Antibody mutations against a Roseobacteraceae polymerase beta nucleotidyltransferase domain-containing protein

Target sequence: MTRFEVLLEQRRQLHLKAAMAAWQTIHAQLASKGIEHELFGSLAKGDFREHSDIDLMILGKLTWEERAMVRRIAEDTASNAQVALDLFFAEDFNEKKILALLEH

Starting antibody Fv, numbered sequentially along each chain: VH: EVQLVESGGGLVQPGGSLRLSCAASGLIVPFFSMSWVRQAPGKGLEWVSVFGVTGKTNNADSVKGRFTISRDNSKNTLYLQMNSLRAEDTAVYYCARRRRRSIFDVWGQGTTVTVSS VL: DIQMTQSPSSLSASVGDRVTITCRASQSIDIYLNWYQQKPGKAPKLLIYAADKLASGVPSRFSGSGSGTDFTLTISSLQPEDFAIYYCQEGVGRGYRTTFGPGTKVDIK

All structures and binding outcomes here are predictions from modeled interfaces, not measurements.

1. Problem: What do heavy-chain F31W (CDR-H1) and light-chain Y32H (CDR-L1) do to the starting design? Solution: The mutant is predicted to bind far better and becomes the running best. Heavy-chain F31 lay against target W23, Q24 and H27. The larger tryptophan packs on target M20, W23 and L39, and its ring NH allows a hydrogen bond to Q24, plausibly suiting this partly nonpolar patch. Light-chain H32 keeps the tyrosine's contact with target E95 but gives up L99. Neither mutation is tested alone.

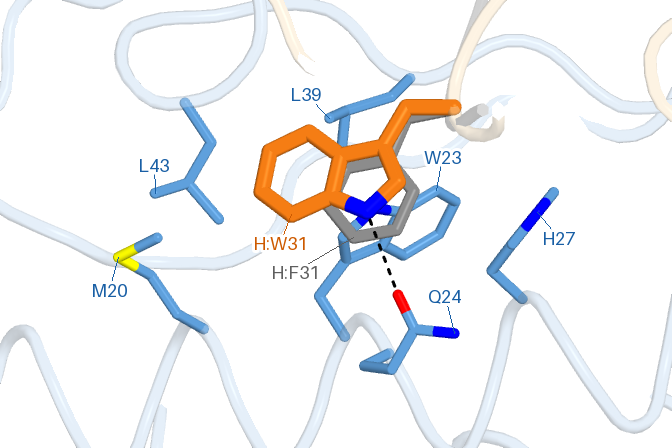
Heavy-chain F31W near target M20, W23, Q24 and L39, with the old side chain gray, the new one orange and target residues blue. Here and below, any dashes link polar atoms that lie close in one sampled model; the text counts only contacts that most of the models share.

2. Problem: How does the running best fare with heavy-chain V53L (CDR-H2) and R100I (CDR-H3)? Solution: A large loss is predicted. Heavy-chain L53 keeps valine's contact with target H37 and also reaches H27. Isoleucine at heavy-chain 100 retains the backbone hydrogen bond to target E38, but trades arginine's salt bridge with E95 and contact with I98 for packing on L59 and L102. These contacts do not clearly account for so large a drop.

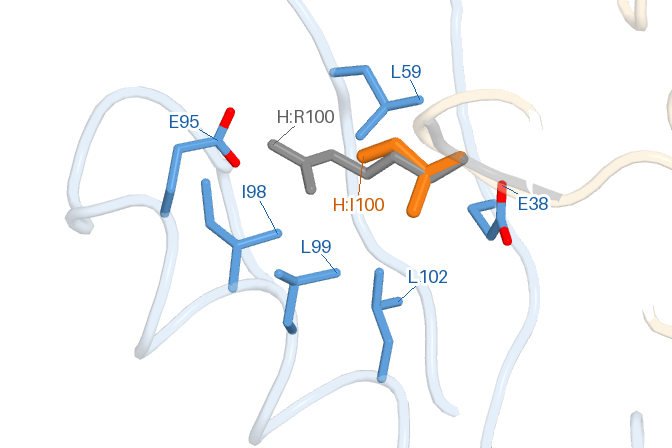
Heavy-chain R100I near target E38, L59, E95, I98 and L102.

3. Problem: What follows from heavy-chain R101S alone, in CDR-H3? Solution: This mutant is expected to be a weaker binder. The arginine formed a salt bridge with target E95, whereas the short, neutral serine only grazes L99. Heavy-chain R100 picks up target L59. In this version of the loop, the lost charge pairing seems to go uncompensated.

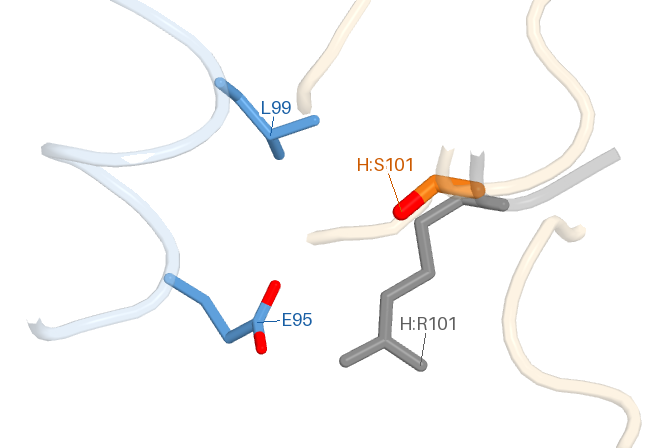
Heavy-chain R101S near target E95 and L99.

4. Problem: What is the effect of heavy-chain F32L (CDR-H1) with R101K? Solution: The pair is computed to be strongly unfavorable. Heavy-chain F32 rested on target A44 and R101 paired with E95. Leucine stays nonpolar and lysine stays positive, but shape and reach change. The mutant cannot be placed reliably, so its contacts are unknown.

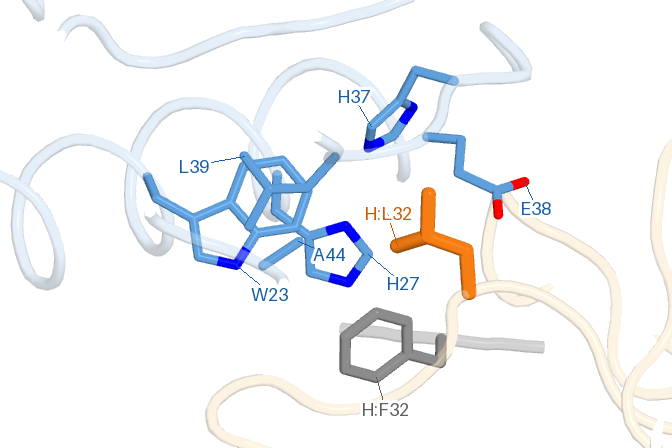
Heavy-chain F32L near target E38, L39 and A44.

5. Problem: How do heavy-chain T54P (CDR-H2) and R99L (CDR-H3) compare with the running best? Solution: Predicted binding is much worse. Heavy-chain T54 nestled against target A31, G34, I35 and E36, hydrogen bonding to E36. Heavy-chain R99 made a salt bridge with target E38 and a hydrogen bond to the L39 backbone. Neither new side chain can supply such bonds, a possible reason why no dependable pose emerges.

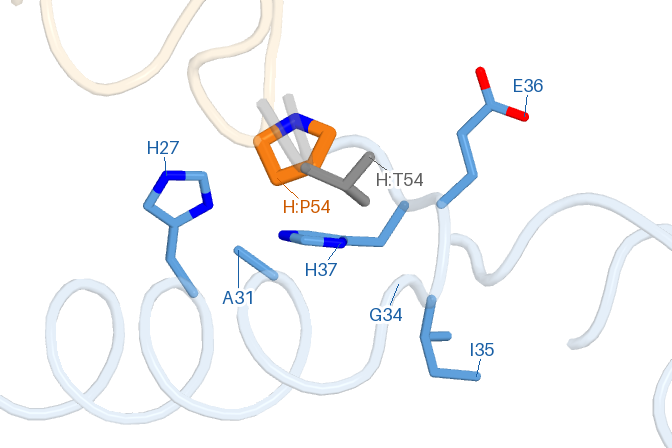
Heavy-chain T54P near target A31, G34, I35 and E36.

6. Problem: What happens with heavy-chain T54V and R97V, the latter in CDR-H3? Solution: The prediction is a large loss, with an uncertain pose. Valine resembles threonine in shape but lacks a hydroxyl to offer target E36. At heavy-chain 97, it cannot reproduce arginine's hydrogen bond to the target A44 backbone. Either omission could matter.

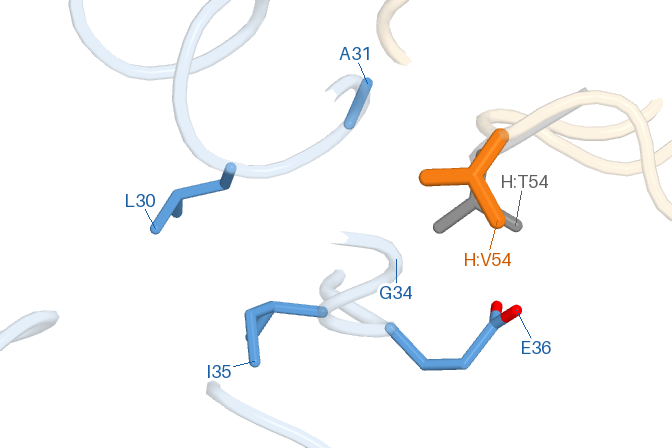
Heavy-chain T54V, overlaid on the earlier design's pose, near target A31, G34, I35 and E36.

7. Problem: What does heavy-chain T54F do alongside R101S? Solution: The mutant is expected to be a far weaker binder, and its placement is unresolved. A bulky ring replaces the small polar side chain beside target G34 and E36, and serine cannot form a salt bridge with E95. R101S alone gave a smaller predicted loss, suggesting that phenylalanine adds a penalty.

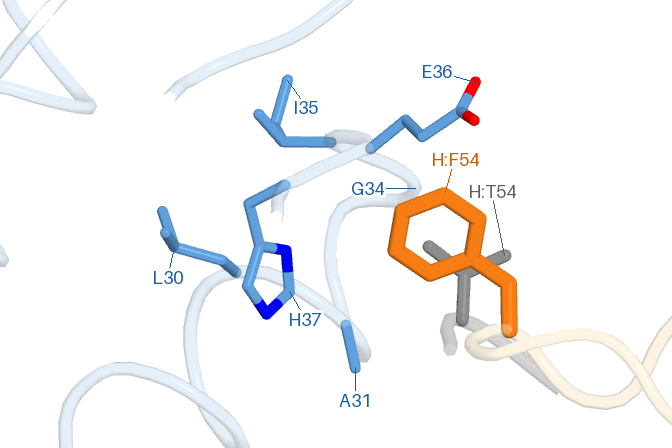
Heavy-chain T54F near target A31, G34, I35 and E36.

8. Problem: How does CDR-H1 respond to heavy-chain I28V/F32E? Solution: The combination is computed to be highly unfavorable. Heavy-chain I28 only brushed target M20, while F32 packed on A44. Putting a charge beside that nonpolar alanine is the likelier problem, though this remains a guess without a trustworthy pose or separate mutations.

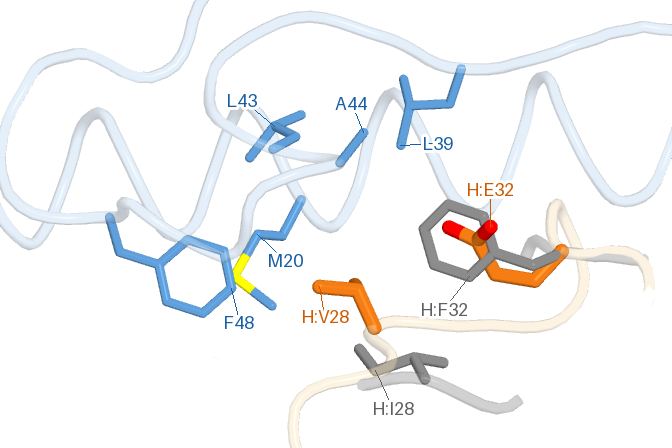
Heavy-chain I28V/F32E, overlaid on the earlier design's pose, near target M20, L39 and A44.

9. Problem: What comes of heavy-chain T54R/R100K? Solution: This mutant is predicted to bind far worse. Arginine could in principle pair with target E36, but is much longer than the threonine that fitted there. Lysine keeps the charge that heavy-chain R100 presented to target E95, with different geometry. No reliable pose shows whether either pairing forms.

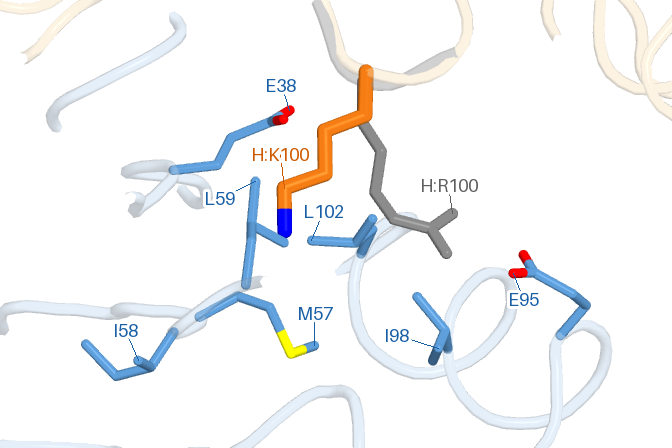
Heavy-chain R100K, overlaid on the earlier design's pose, near target E38, L59, E95 and I98.

10. Problem: What is the result of heavy-chain R99Y with light-chain Y49W, a framework mutation? Solution: A loss is predicted. Heavy-chain Y99 abandons arginine's bonds to target E38 and L39, instead packing on F40 and hydrogen bonding to the G41 backbone. Light-chain W49 packs on target L102 and E103, where tyrosine only skimmed E103. The added aromatic packing may not repay the missing salt bridge.

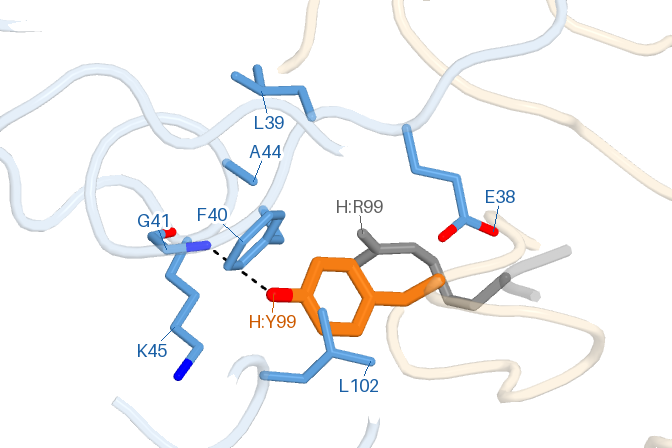
Heavy-chain R99Y near target E38, L39, F40 and G41.

11. Problem: Where does heavy-chain R97S/R100K stand against the running best? Solution: It is expected to be a much weaker binder. Serine is probably too short for arginine's hydrogen bond to the target A44 backbone, and lysine alters the group that met E95. The model settles on no convincing pose, so the cause stays open.

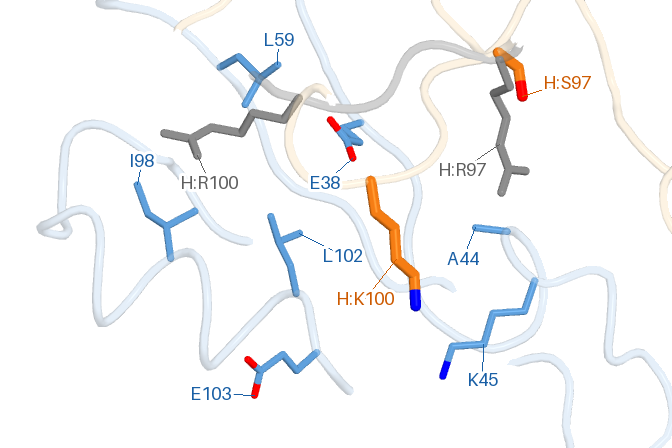
Heavy-chain R97S/R100K, overlaid on the earlier design's pose, near target E38, A44, L59 and I98.

12. Problem: What does heavy-chain R100L/R101G do in CDR-H3? Solution: It brings a predicted gain and becomes the running best. The arginines' salt bridges to target E95 disappear, and heavy-chain G101 makes no persistent contact. Heavy-chain L100 keeps the backbone hydrogen bond to target E38 and packs on E38, L59 and L102 instead of I98. Leucine plausibly suits these largely nonpolar surroundings, and glycine may let the loop adjust. Yet isoleucine made similar contacts in mutant 2, so hydrophobicity alone is no explanation, and the credit belongs to the pair.

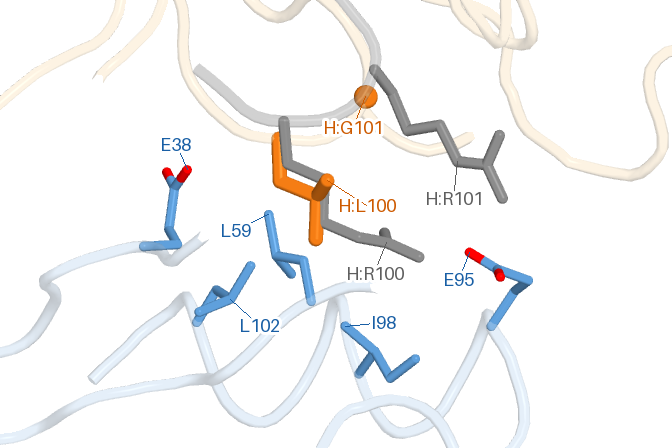
Heavy-chain R100L/R101G near target E38, L59, E95 and L102.

13. Problem: How does heavy-chain P30D, in CDR-H1, change the prediction? Solution: The mutant is expected to be a stronger binder and is the new running best. Proline bonded to target H27 only through its backbone. Aspartate keeps that bond and adds a side-chain hydrogen bond, a natural match for histidine. Heavy-chain W31 also gains packing on target Q24 and L43, and T54 on A31, suggesting that the neighborhood seats more closely.

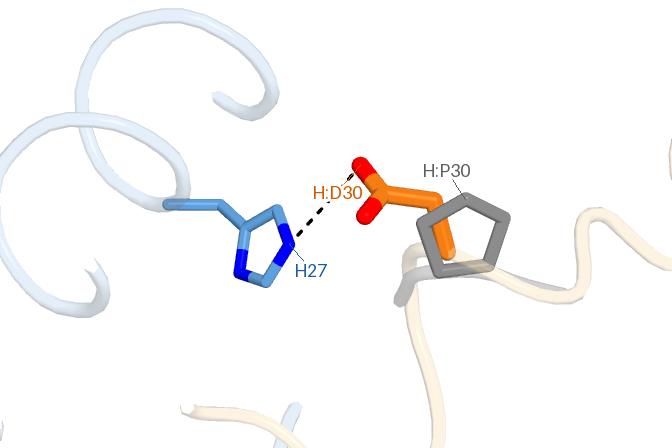
Heavy-chain P30D beside target H27.

14. Problem: What do heavy-chain F32Y and R97M do together? Solution: Binding is predicted to be far worse. Heavy-chain Y32 packs on target E38 rather than A44, and M97 loses arginine's hydrogen bond to the A44 backbone with no steady replacement. The pose shifts, and despite some new contacts, heavy-chain W31 lets go of target Q24 and L43. The hold on A44 may help position the antibody.

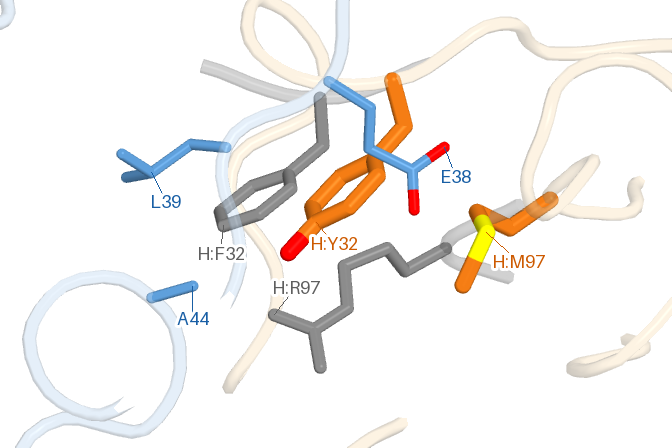
Heavy-chain F32Y/R97M near target E38, L39 and A44.

15. Problem: What is the effect of light-chain Y49F alone? Solution: Predicted binding is about unchanged, and the running best keeps its tyrosine. In that design, light-chain Y49 packs on target H104 and hydrogen bonds to its backbone. Phenylalanine preserves only the packing, so the hydroxyl appears to contribute little.

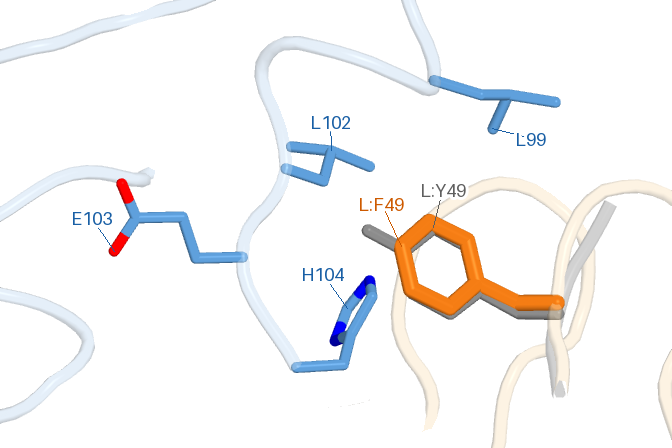
Light-chain Y49F near target L102, E103 and H104.

16. Problem: How does heavy-chain L100P/I103V, both in CDR-H3, fare? Solution: The pair is computed to be unfavorable. Proline still touches target E38 and L102, but misses L59 and, lacking a backbone NH, loses the hydrogen bond to E38. The shorter valine gives up isoleucine's contact with target H104. Heavy-chain R97 also releases target A44, so the cost may be spread along the loop.

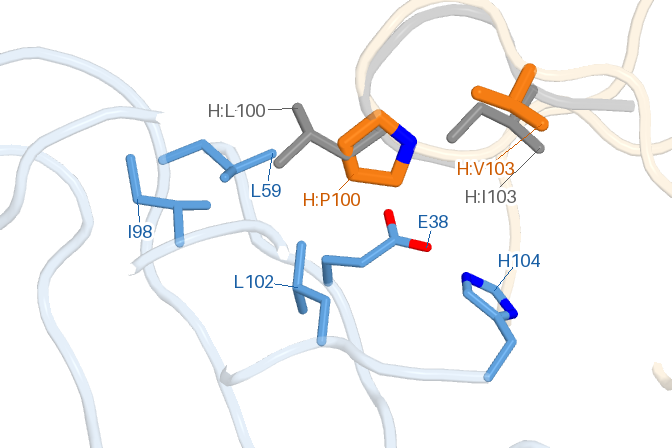
Heavy-chain L100P/I103V near target E38, L59, L102 and H104.

17. Problem: What results from heavy-chain F32Y/R99Y? Solution: The predicted loss is large. Heavy-chain Y32 exchanges packing on target A44 for a hydrogen bond to its backbone, while R97 loses its own bond there. Heavy-chain Y99 only grazes target E38 and L102, forfeiting arginine's salt bridge with E38, bond to L39 and packing on H104. These losses probably outweigh the new bond.

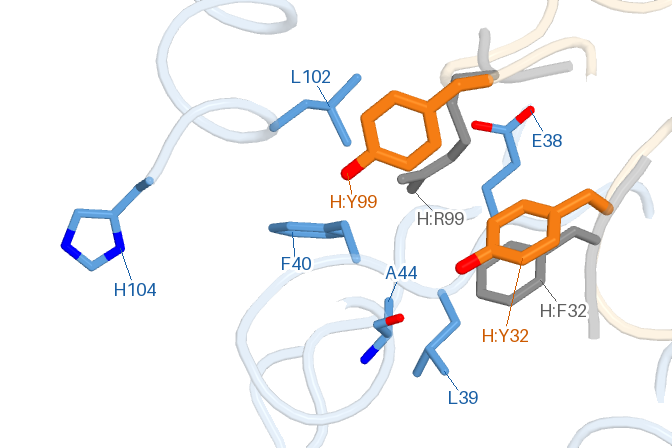
Heavy-chain F32Y/R99Y near target E38, L39, A44 and H104.

The best design overall is mutant 13, carrying heavy-chain P30D/F31W/R100L/R101G and light-chain Y32H. Its interface is modeled with confidence, and it is predicted to bind far better than the start.

Final sequence: VH: EVQLVESGGGLVQPGGSLRLSCAASGLIVDWFSMSWVRQAPGKGLEWVSVFGVTGKTNNADSVKGRFTISRDNSKNTLYLQMNSLRAEDTAVYYCARRRLGSIFDVWGQGTTVTVSS VL: DIQMTQSPSSLSASVGDRVTITCRASQSIDIHLNWYQQKPGKAPKLLIYAADKLASGVPSRFSGSGSGTDFTLTISSLQPEDFAIYYCQEGVGRGYRTTFGPGTKVDIK

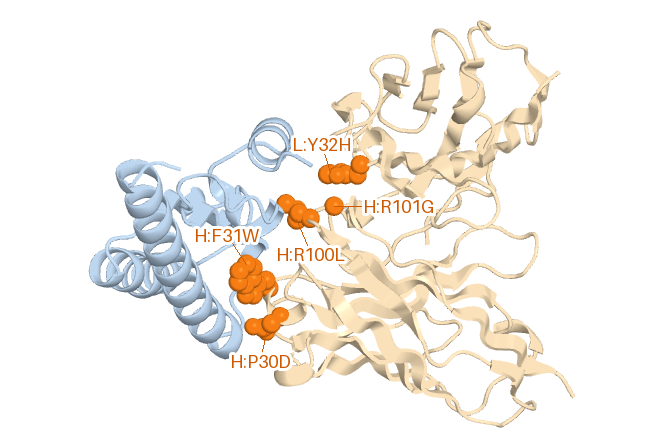
The whole final complex, with the target pale blue, the antibody pale orange and side chains that differ from the start as orange spheres.

For this target, the predictions favor a large aromatic at heavy-chain 31, covering target M20, W23, L39 and L43 and hydrogen bonding to Q24, with aspartate at heavy-chain 30 for target H27. They favor leucine at heavy-chain 100, against target L59 and L102 with its backbone bonded to E38, together with glycine at 101. Light-chain H32 supplies a polar partner for target E95, and at light-chain 49 tyrosine or phenylalanine serves equally against target H104.

The predictions also favor keeping heavy-chain F32 and R97 at target A44, the small polar T54 at target E36, and R99 at target E38 and L39. Every mutant altering these has a predicted loss, though always with a second mutation present. On the same paired evidence, avoid proline, lysine or isoleucine at heavy-chain 100, and be wary of trading the bonds to target E36, E38 and A44 for extra bulk or nonpolar contact.